# Side-chain changes in a minibinder against a heme-binding protein

An arginine stood out at the site on this heme-binding protein, a positive charge on a loop beside a largely nonpolar helix. A 93-residue minibinder was modelled against both features. All structures and outcomes described here were predicted by computation, and none was measured in an experiment.

Target sequence: MATLNLAEAEAILGGSKAKMVELGVKMSISVVDPRGDLITMCKMDGAPWRPPAVSRAKAVASASFEVASGALTDNSQAPIFRAFMAMEGGHMIPGQGALPVFRDGEIIGAVGGSGGTAQEDEDCARAGIEAAGFSASR

Starting binder: GATLELIEKDGYFLIILRDEGKSLEFRRKTTEEHYEGDKEKWEAMYNYVKENIDTVIKEFKELAKEKGTDKIIFEANRGAMINPEKGEVDIFR

Backbone model:
């Protein structure tokens, strides 16, 4: 199955940036493939310096478990979940702001945001996914 | 006692924990393109499980009891697979 390519990932970023303008927030957005490998990222001018890394780590969580990264918050202390974090070298954040990307029920990547509120981060990820013609739910 | 293994088989990296007739397996299919990165990731996971073996065993047995199975499989990027005959169950849903 074909996963997100660069053109598709850039379309997602475009939709997320439009949402950031609408909300008046300055954020970073990361788009990863199903393995959690970074395809593309943007940092809005004036966004805080930590959000690029945080946005990517949230996206890795969503790609790994195929759910919204916010759904993983309650499991963040579980020994098995922490084994997955160790697998990713600590570059996995189980906090709200990222969503999986599905095409016809199959995972093709994930999108994560950071720099706004947790809900704003997730809303910008969702807007990008939907603008590109994909789904954030299976 | 419990046994813990890190093995490579049929294109997979496997971490297998067995205790008292129950098993927990973490697995990921690898490719030549990703082999070295996947190996490093699986070694990191293995070391974590080894260093935290008692708490991982406790959680895994609680999950096995909750799901009514003797075997739990986590395939990377898929959540839990409890027992092939009962179908896949995502422990994070």
């Amino acid at each position: 199955m074909a996963t997100l390519n660069l053109a598709e990932a850039e379309a997602i970023l475009g939709g997320s940036k439009a949402k950031m303008v609408e909300l008046g927030v300055k954020m970073s957005i990361s788009v990863v493939d199903p393995r959690g490998d970074l395809i593309t990222m943007c940092k809005m001018d004036g966004a805080p310096w930590r959000p690029p890394a945080v946005s990517r780590a949230k996206a890795v969580a969503s790609a790994s478990f195929e759910v919204a990264s916010g759904a993983l918050t309650d499991n963040s202390q579980a020994p098995i979940f922490r084994a997955f974090m160790a697998m990713e070298g600590g570059h996995m954040i189980p906090g709200q702001g990222a969503l999986p990307v599905f095409r016809d029920g199959e995972i093709i990547g994930a999108v994560g945001g950071s720099g706004g509120t947790a809900q704003e981060d997730e809303d910008c990820a969702r807007a990008g996914i939907e603008a590109a013609g994909f789904s954030a739910s299976r | 006692g419990a046994t813990l293994e890190l093995i490579e088989k049929d294109g997979y990296f496997l971490i297998i924990l067995r205790d008292e007739g129950k098993s927990l397996e973490f697995r990921r299919k690898t490719t030549e393109e990703h082999y070295e990165g996947d190996k490093e990731k699986w070694e990191a996971m293995y070391n974590y499980v080894k260093e935290n073996i008692d708490t991982v065993i406790k959680e895994f047995k609680e999950l096995a009891k909750e799901k009514g199975t003797d075997k739990i499989i986590f395939e990377a990027n898929r959540g839990a697979m409890i027992n092939p005959e009962k179908g896949e169950v995502d422990i994070f849903r």

The arginine was the target's Arg35, and the helix included its Ile80, Phe84 and Met87. Every mutation was made in the binder, and each round was compared with the reference, meaning the best design up to that point.

1. The first round put phenylalanine in place of Leu24, tyrosine in place of Phe26 and aspartate in place of Glu59. All three original residues touched target Ile80. Phe26 also met target Phe84, while Glu59 lay against target Ala78 and Pro79 and hydrogen-bonded to the Ile80 backbone. The variant ranked far worse and could not be placed reliably. Disturbed packing around Ile80 was a plausible cause, though no single mutation could be blamed.

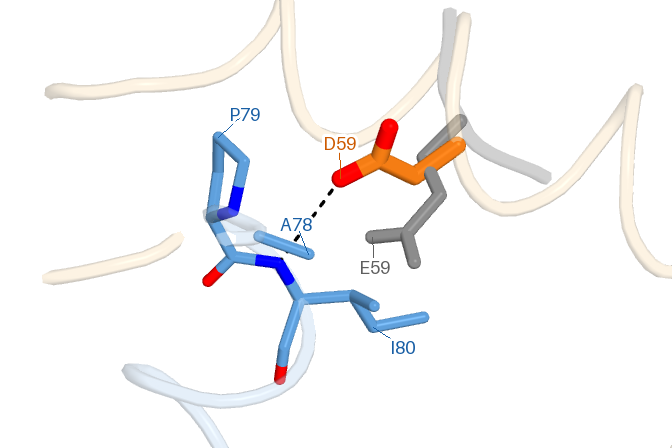
Aspartate in place of Glu59 near target Ala78, Pro79 and Ile80, with the old side chain gray, the new one orange and target residues blue. In every panel, a dashed line is a polar contact in that particular model; the text counts only contacts that most of the models share.

2. Aspartate in place of Arg28 came with glutamine in place of His34 and phenylalanine in place of Lys41. Arg28 sat near the like-charged target Arg35, to which His34 hydrogen-bonded, and Lys41 touched target Met87 and formed a salt bridge with target Glu88. This design came out far behind in the prediction, with no dependable pose. Losing the polar contacts may have outweighed any relief of repulsion.

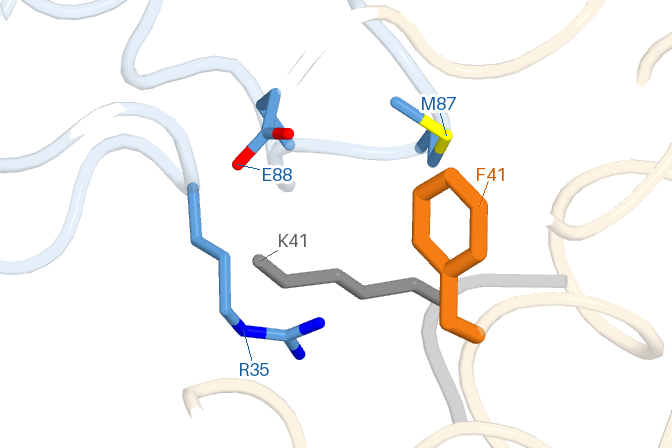
Phenylalanine in place of Lys41, overlaid on the earlier pose, with target Arg35, Met87 and Glu88.

3. Phenylalanine in place of Tyr48 removed the hydroxyl from a ring on the binder's helix that rested on target Arg82, Ala83 and Ala86. By the score, the variant was far inferior, and the starting design remained the reference. No trustworthy pose emerged, and the tyrosine's contacts did not explain so large a drop.

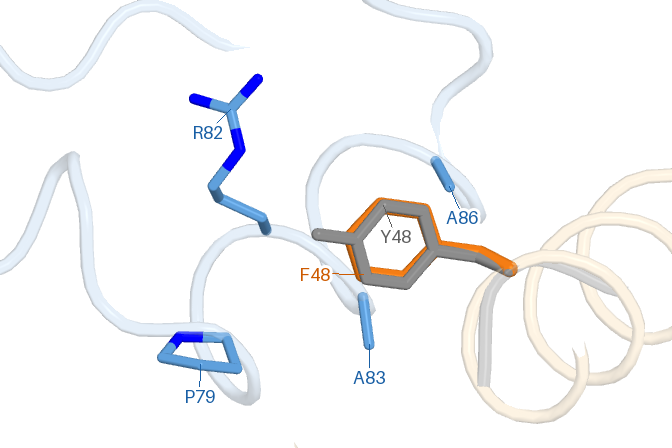
Phenylalanine in place of Tyr48, overlaid on the earlier pose, with target Arg82, Ala83 and Ala86.

4. Arginine went in place of Ala44, a helix residue that only grazed target Ala86. The design ranked better and became the reference. Arg44 hydrogen-bonded to the target backbone at Ala86 and Met87 and lay against Met87 and Gly89. Binder Lys41 also gained packing with target Glu88, and binder Gly79 a backbone hydrogen bond with target Ser64. Carbonyls at the end of a helix often lack partners, which probably suited a long, positively charged hydrogen-bond donor.

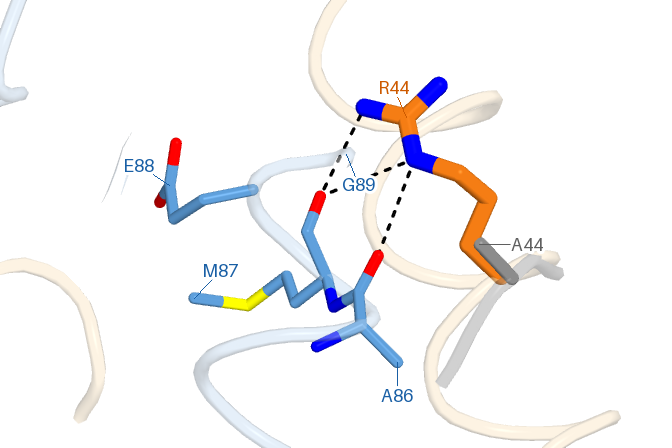
Arginine in place of Ala44, beside target Ala86, Met87, Glu88 and Gly89.

5. Next came methionine in place of Trp42, whose ring leaned on target Met87 from the same binder helix. The mutation was predicted to stabilize the complex and was carried forward. Met42 hardly reached Met87, and binder Lys41 lost its packing with target Glu88, so the contacts did not account for the gain. A smaller, flexible side chain may simply have fitted more easily.

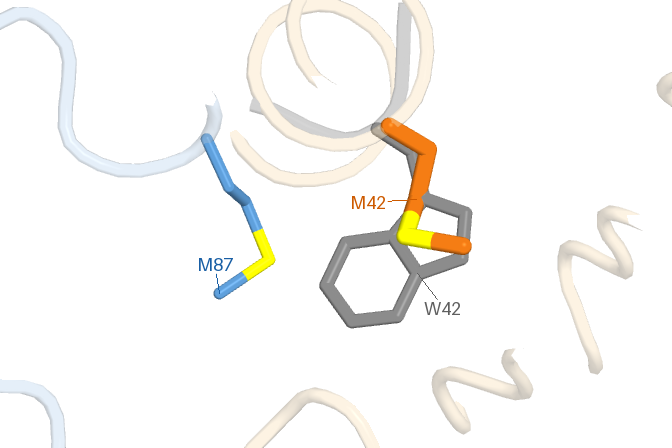
Methionine in place of Trp42, with target Met87.

6. This round combined tryptophan in place of Phe26, histidine in place of Asn77 and leucine in place of Ile91. Phe26, on a strand, covered target Ile80 and Phe84, while the two loop residues had no consistent partner in the reference. The combination came out behind in the prediction. Trp26 kept Phe84 but lost Ile80, which binder Leu24 picked up. His77 brushed target Pro34 and Ser64, and Leu91 stayed unengaged. The larger ring may have fitted poorly, but its effect was not isolated.

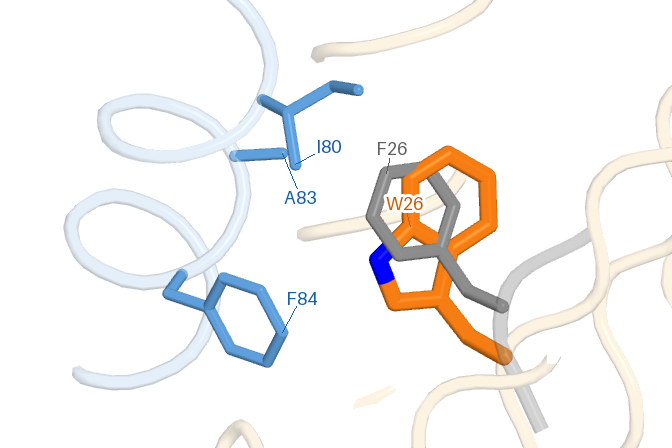
Tryptophan in place of Phe26, near target Ile80, Ala83 and Phe84.

7. Phenylalanine in place of Tyr48 was joined by glutamate in place of Thr55 and alanine in place of Gly79. On the target, Tyr48 touched Arg82, Ala83 and Ala86, Thr55 touched Pro79, and Gly79 shared a backbone hydrogen bond with Ser64. The variant ranked about level, so the reference stood. Phe48 kept the ring's contacts, Glu55 added a salt bridge to Arg82, and Ala79 traded the hydrogen bond for contact with target Phe65 and Phe84. Gains and losses may have cancelled.

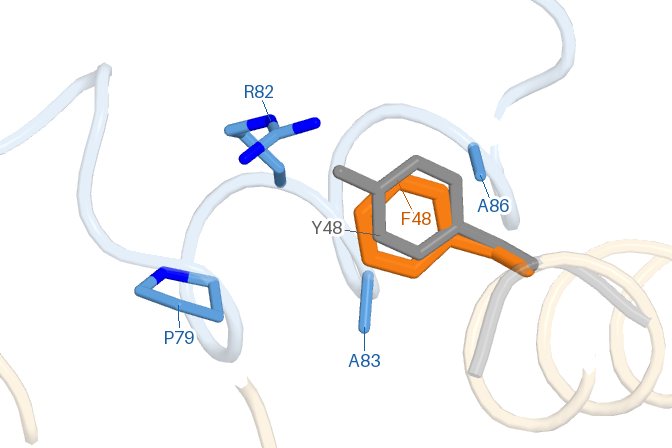
Phenylalanine in place of Tyr48, against target Pro79, Arg82, Ala83 and Ala86.

8. Isoleucine in place of Leu63 shifted the branch point of a helix side chain at the fringe of target Ile80. The prediction was essentially unchanged, and the mutation was not kept. Ile63 made equally faint contact, although binder Lys41 regained packing with target Glu88. The position was probably too peripheral for such a modest change to matter.

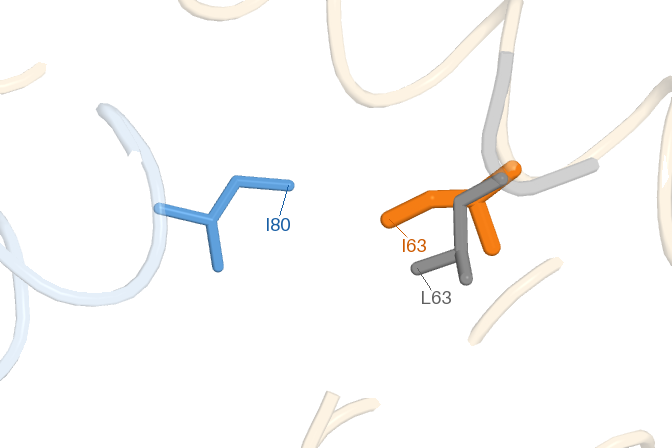
Isoleucine in place of Leu63, with target Ile80.

9. Tryptophan was tried in place of Arg44, which hydrogen-bonded to the target backbone at Ala86 and Met87 and touched Gly89. It was predicted to destabilize the complex greatly, and the binder had no well-defined placement. A rigid, neutral indole presumably could not reproduce arginine's bonds to the end of the target helix.

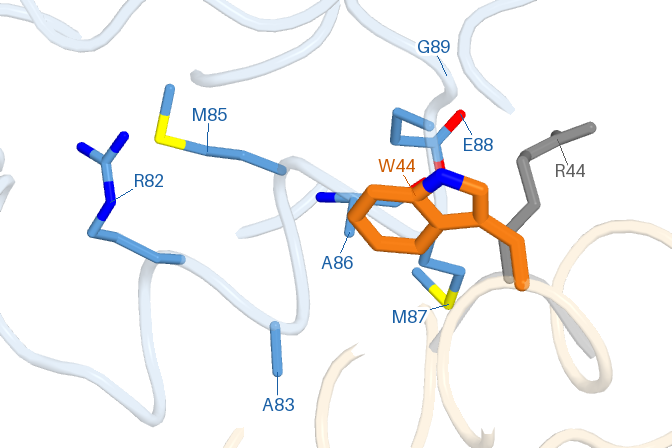
Tryptophan in place of Arg44, overlaid on the earlier pose, with target Ala86, Met87 and Gly89.

10. Tyrosine in place of Glu59 accompanied valine in place of Ala76 and tyrosine in place of Asn77. Glu59 touched target Pro79 and Ile80 and hydrogen-bonded to the latter's backbone. In a binder loop, Ala76 skimmed target Phe84 and Met87, and Asn77 had no lasting contact. The result was inferior by the score. Tyr59 lay on target Ala78, Pro79 and Ile80 without the hydrogen bond, Val76 pressed on Phe84 and Met87, and Tyr77 met target Arg35. The added packing may not have repaid the lost bond.

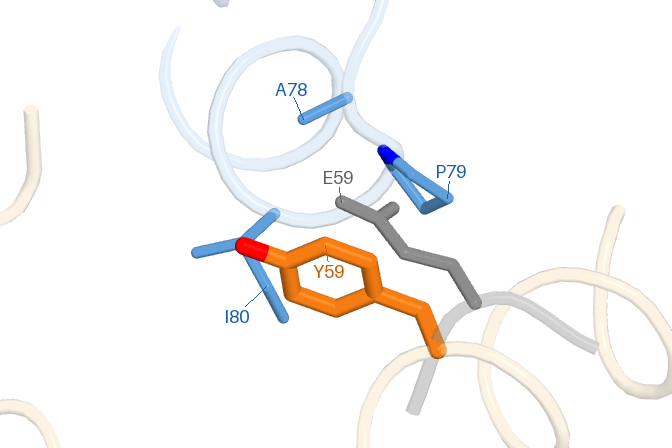
Tyrosine in place of Glu59, beside target Ala78, Pro79 and Ile80.

11. Tryptophan went in place of Asp38, a helix residue salt-bridged to target Arg35. This variant ranked far worse. Trp38 rested on target Met87 instead, and among other shifts binder Arg44 lost target Gly89 while binder Leu24 gained target Ile80. Binder Arg28 and Lys41 no longer sat near Arg35, yet easing that repulsion apparently could not make up for losing the charge pair.

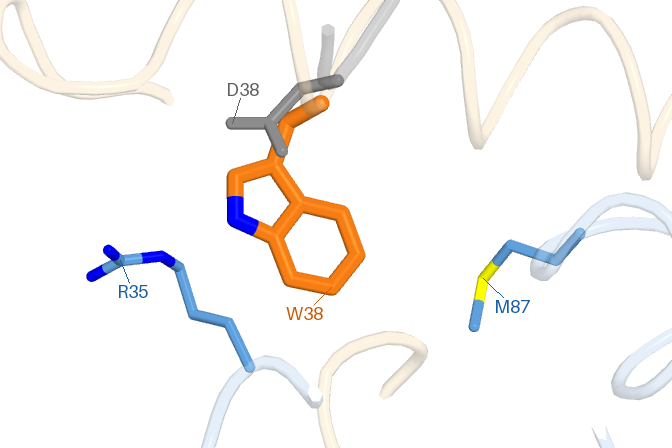
Tryptophan in place of Asp38, with target Arg35 and Met87.

12. Leucine in place of Phe92 shrank a loop residue that contacted target Phe65, Asn75, Ile80 and Phe81. The two designs were roughly tied by the score, and phenylalanine stayed. Leu92 had no persistent contact with the target, so the contacts left the tie unexplained. This end of the binder perhaps contributed less than its packing suggested.

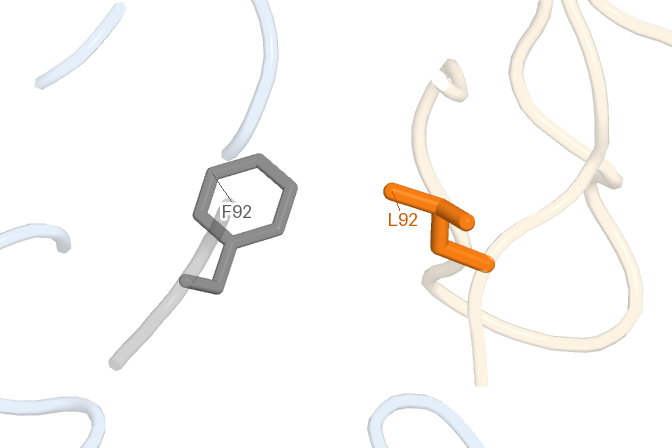
Leucine in place of Phe92, with the old binder overlaid on the new pose and no target residue near enough to draw.

13. Methionine in place of Phe26, phenylalanine in place of Arg44 and valine in place of Glu75 were tested together. On the target, Phe26 touched Ile80 and Phe84, Arg44 bonded to the Ala86 and Met87 backbone, and Glu75 just reached Phe84. The prediction put the variant far behind and gave no reliable pose. Loss of Arg44 was a likely contributor, given round 9, but the other mutations could have shared the blame.

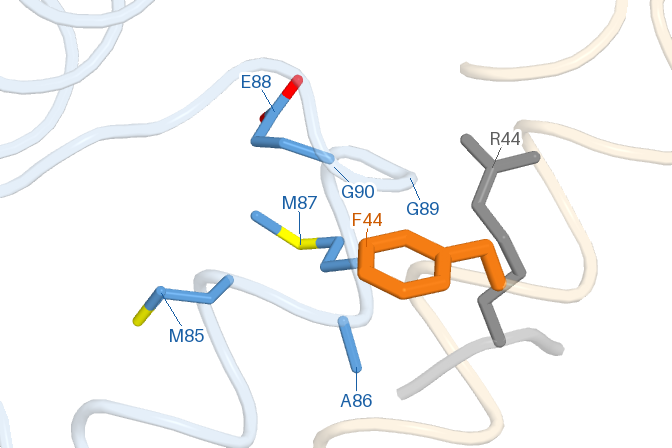
Phenylalanine in place of Arg44, overlaid on the earlier pose, with target Ala86, Met87 and Gly89.

14. This round put glutamate in place of Gly37, phenylalanine in place of Tyr48 and aspartate in place of Glu75. Gly37, in the helix, had no regular partner, Tyr48 lay on target Arg82, Ala83 and Ala86, and Glu75, on a strand, grazed target Phe84. Superior by the score, the variant became the reference. Glu37 formed a salt bridge with target Arg35, despite lying near the like-charged target Asp37, and binder Leu24 gained target Ile80. Phe48 and Asp75 kept their predecessors' contacts. The new bridge was an appealing explanation, although no variant tested it alone.

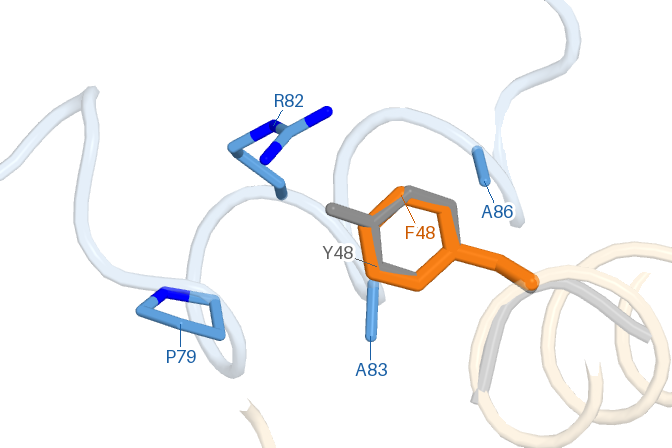
Phenylalanine in place of Tyr48, near target Pro79, Arg82, Ala83 and Ala86.

15. Leucine in place of Met45 came with tyrosine in place of Phe48 and leucine in place of Phe92. On the target, Met45 covered Ala83, Phe84 and Met87, Phe48 met Arg82, Ala83 and Ala86, and Phe92 touched Phe65, Ile80, Phe81 and Phe84. The design ranked worse. Leu45 lost Phe84 and Leu92 disengaged, while Tyr48 added a hydrogen bond to Arg82. Since Leu92 had been tolerated earlier, suspicion fell on the shorter reach of Leu45, without proof.

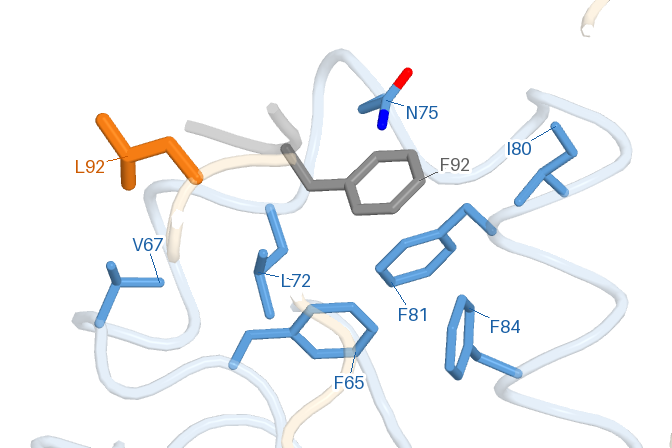
Leucine in place of Phe92, with target Phe65, Ile80, Phe81 and Phe84.

16. Aspartate in place of Met42 was combined with tyrosine in place of Glu59 and isoleucine in place of Phe74. Met42 brushed target Met87, Glu59 touched target Pro79 and bonded to the Ile80 backbone, and Phe74 reached from a strand to target Ile80 and Phe84. Together they were predicted to destabilize the complex. Asp42 made no lasting contact, Tyr59 kept the packing but not the bond, and Ile74 retained both partners. Binder Leu24 lost Ile80 and binder Phe26 lost Phe84, suggesting a looser nonpolar cluster.

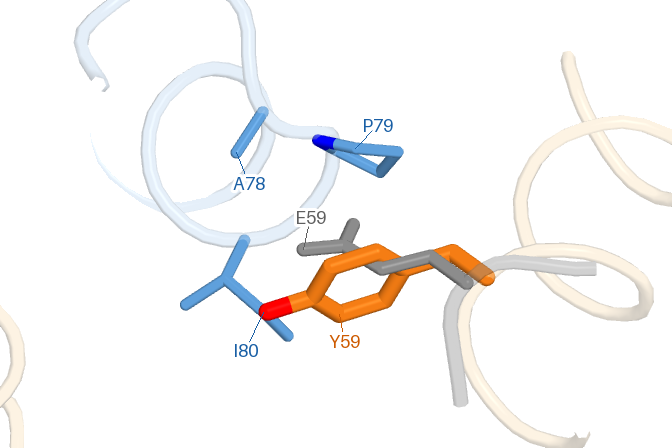
Tyrosine in place of Glu59, near target Ala78, Pro79 and Ile80.

17. Leucine went in place of Gly79, a strand residue now in faint contact with target Ser64, Phe65 and Phe84. It came out behind in the prediction. Leu79 packed against all three, so the contacts alone did not explain the decline. Its bulk may have crowded a spot where the two backbones could otherwise approach closely.

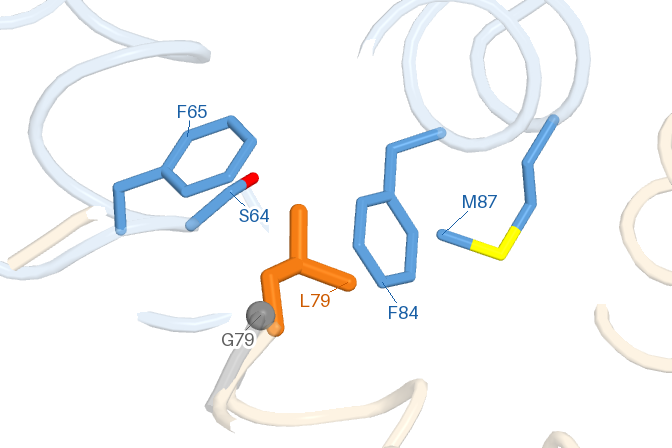
Leucine in place of Gly79, with target Ser64, Phe65 and Phe84.

18. Phenylalanine in place of Ile91 enlarged a loop residue that scarcely met target Asn75. The ranking hardly moved, and the reference was retained. Phe91 lay against target Glu66, a charged partner that probably offered a nonpolar ring little benefit.

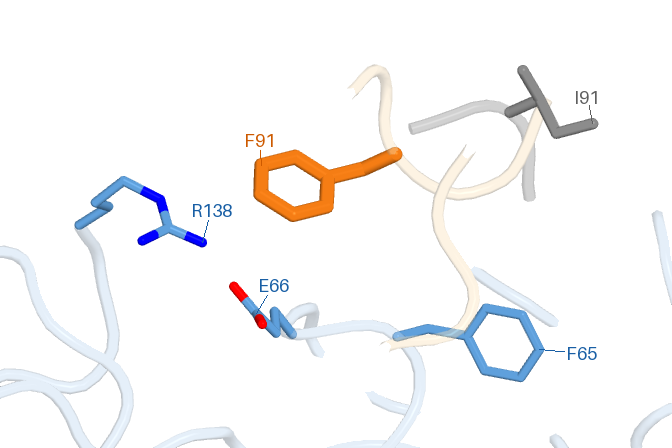
Phenylalanine in place of Ile91, with the old binder overlaid on the new pose, near target Phe65, Glu66 and Arg138.

19. Leucine in place of Arg28 was joined by glutamate in place of Lys41 and tyrosine in place of Phe92. Arg28 and Lys41 both sat near target Arg35, Lys41 also touched target Met87 and paired with Glu88, and Phe92 met target Phe65, Ile80, Phe81 and Phe84. The variant was far inferior by the score, and its position on the target was uncertain. Reversing the charge opposite Glu88 may have been costly. Round 2 had also replaced both Arg28 and Lys41, so their effects could not be separated.

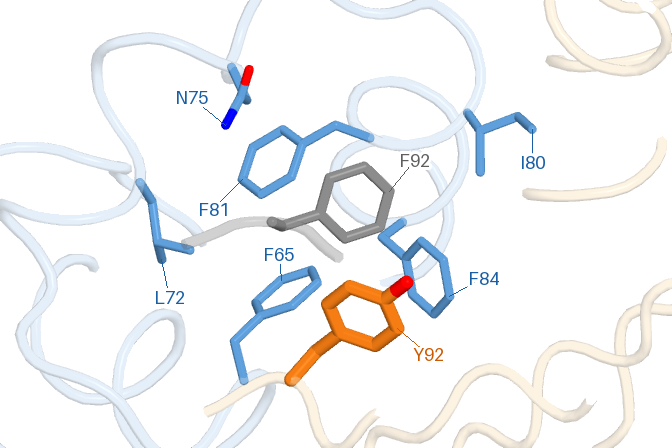
Tyrosine in place of Phe92, overlaid on the earlier pose, with target Phe65, Ile80, Phe81 and Phe84.

The best design overall was the reference from round 14, which ranked far better than the start and had a confidently predicted interface. It carried glutamate in place of Gly37, methionine in place of Trp42, arginine in place of Ala44, phenylalanine in place of Tyr48 and aspartate in place of Glu75.

Final binder: GATLELIEKDGYFLIILRDEGKSLEFRRKTTEEHYEEDKEKMERMYNFVKENIDTVIKEFKELAKEKGTDKIIFDANRGAMINPEKGEVDIFR

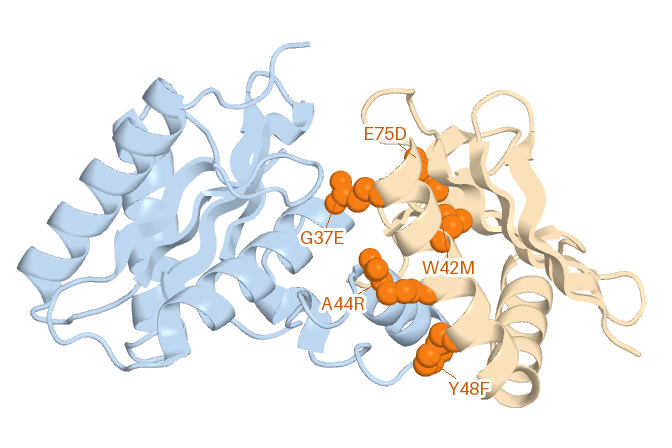
The whole final complex, with the target pale blue, the binder pale orange and the side chains that differ from the start as orange spheres.

The predictions favored a binder that covered the target's nonpolar helix and hydrogen-bonded to both of its ends. Binder Leu24, Phe26, Met45 and Phe74 supplied the cover over target Ile80, Ala83, Phe84 and Met87, with an aromatic ring at binder position 48 alongside. Whether tyrosine or phenylalanine served better there appeared to depend on the rest of the sequence. Binder Glu59 bonded to the backbone near the start of the target helix, and binder Arg44 did so at its end. The arginine had the clearest support, since single mutations ranked it above both alanine and tryptophan.

Around that core, the predictions favored complementary charges, with acidic residues at binder positions 37 and 38 facing target Arg35 and lysine at 41 facing target Glu88. They also preferred methionine to tryptophan at binder position 42 and glycine to leucine at 79, while the single changes at 63, 91 and 92 made little difference. The main thing to avoid was trading a salt bridge or backbone hydrogen bond for bulk: every variant with an aromatic ring at binder position 38, 41, 44 or 59 ranked worse, even where the ring found new surface to touch.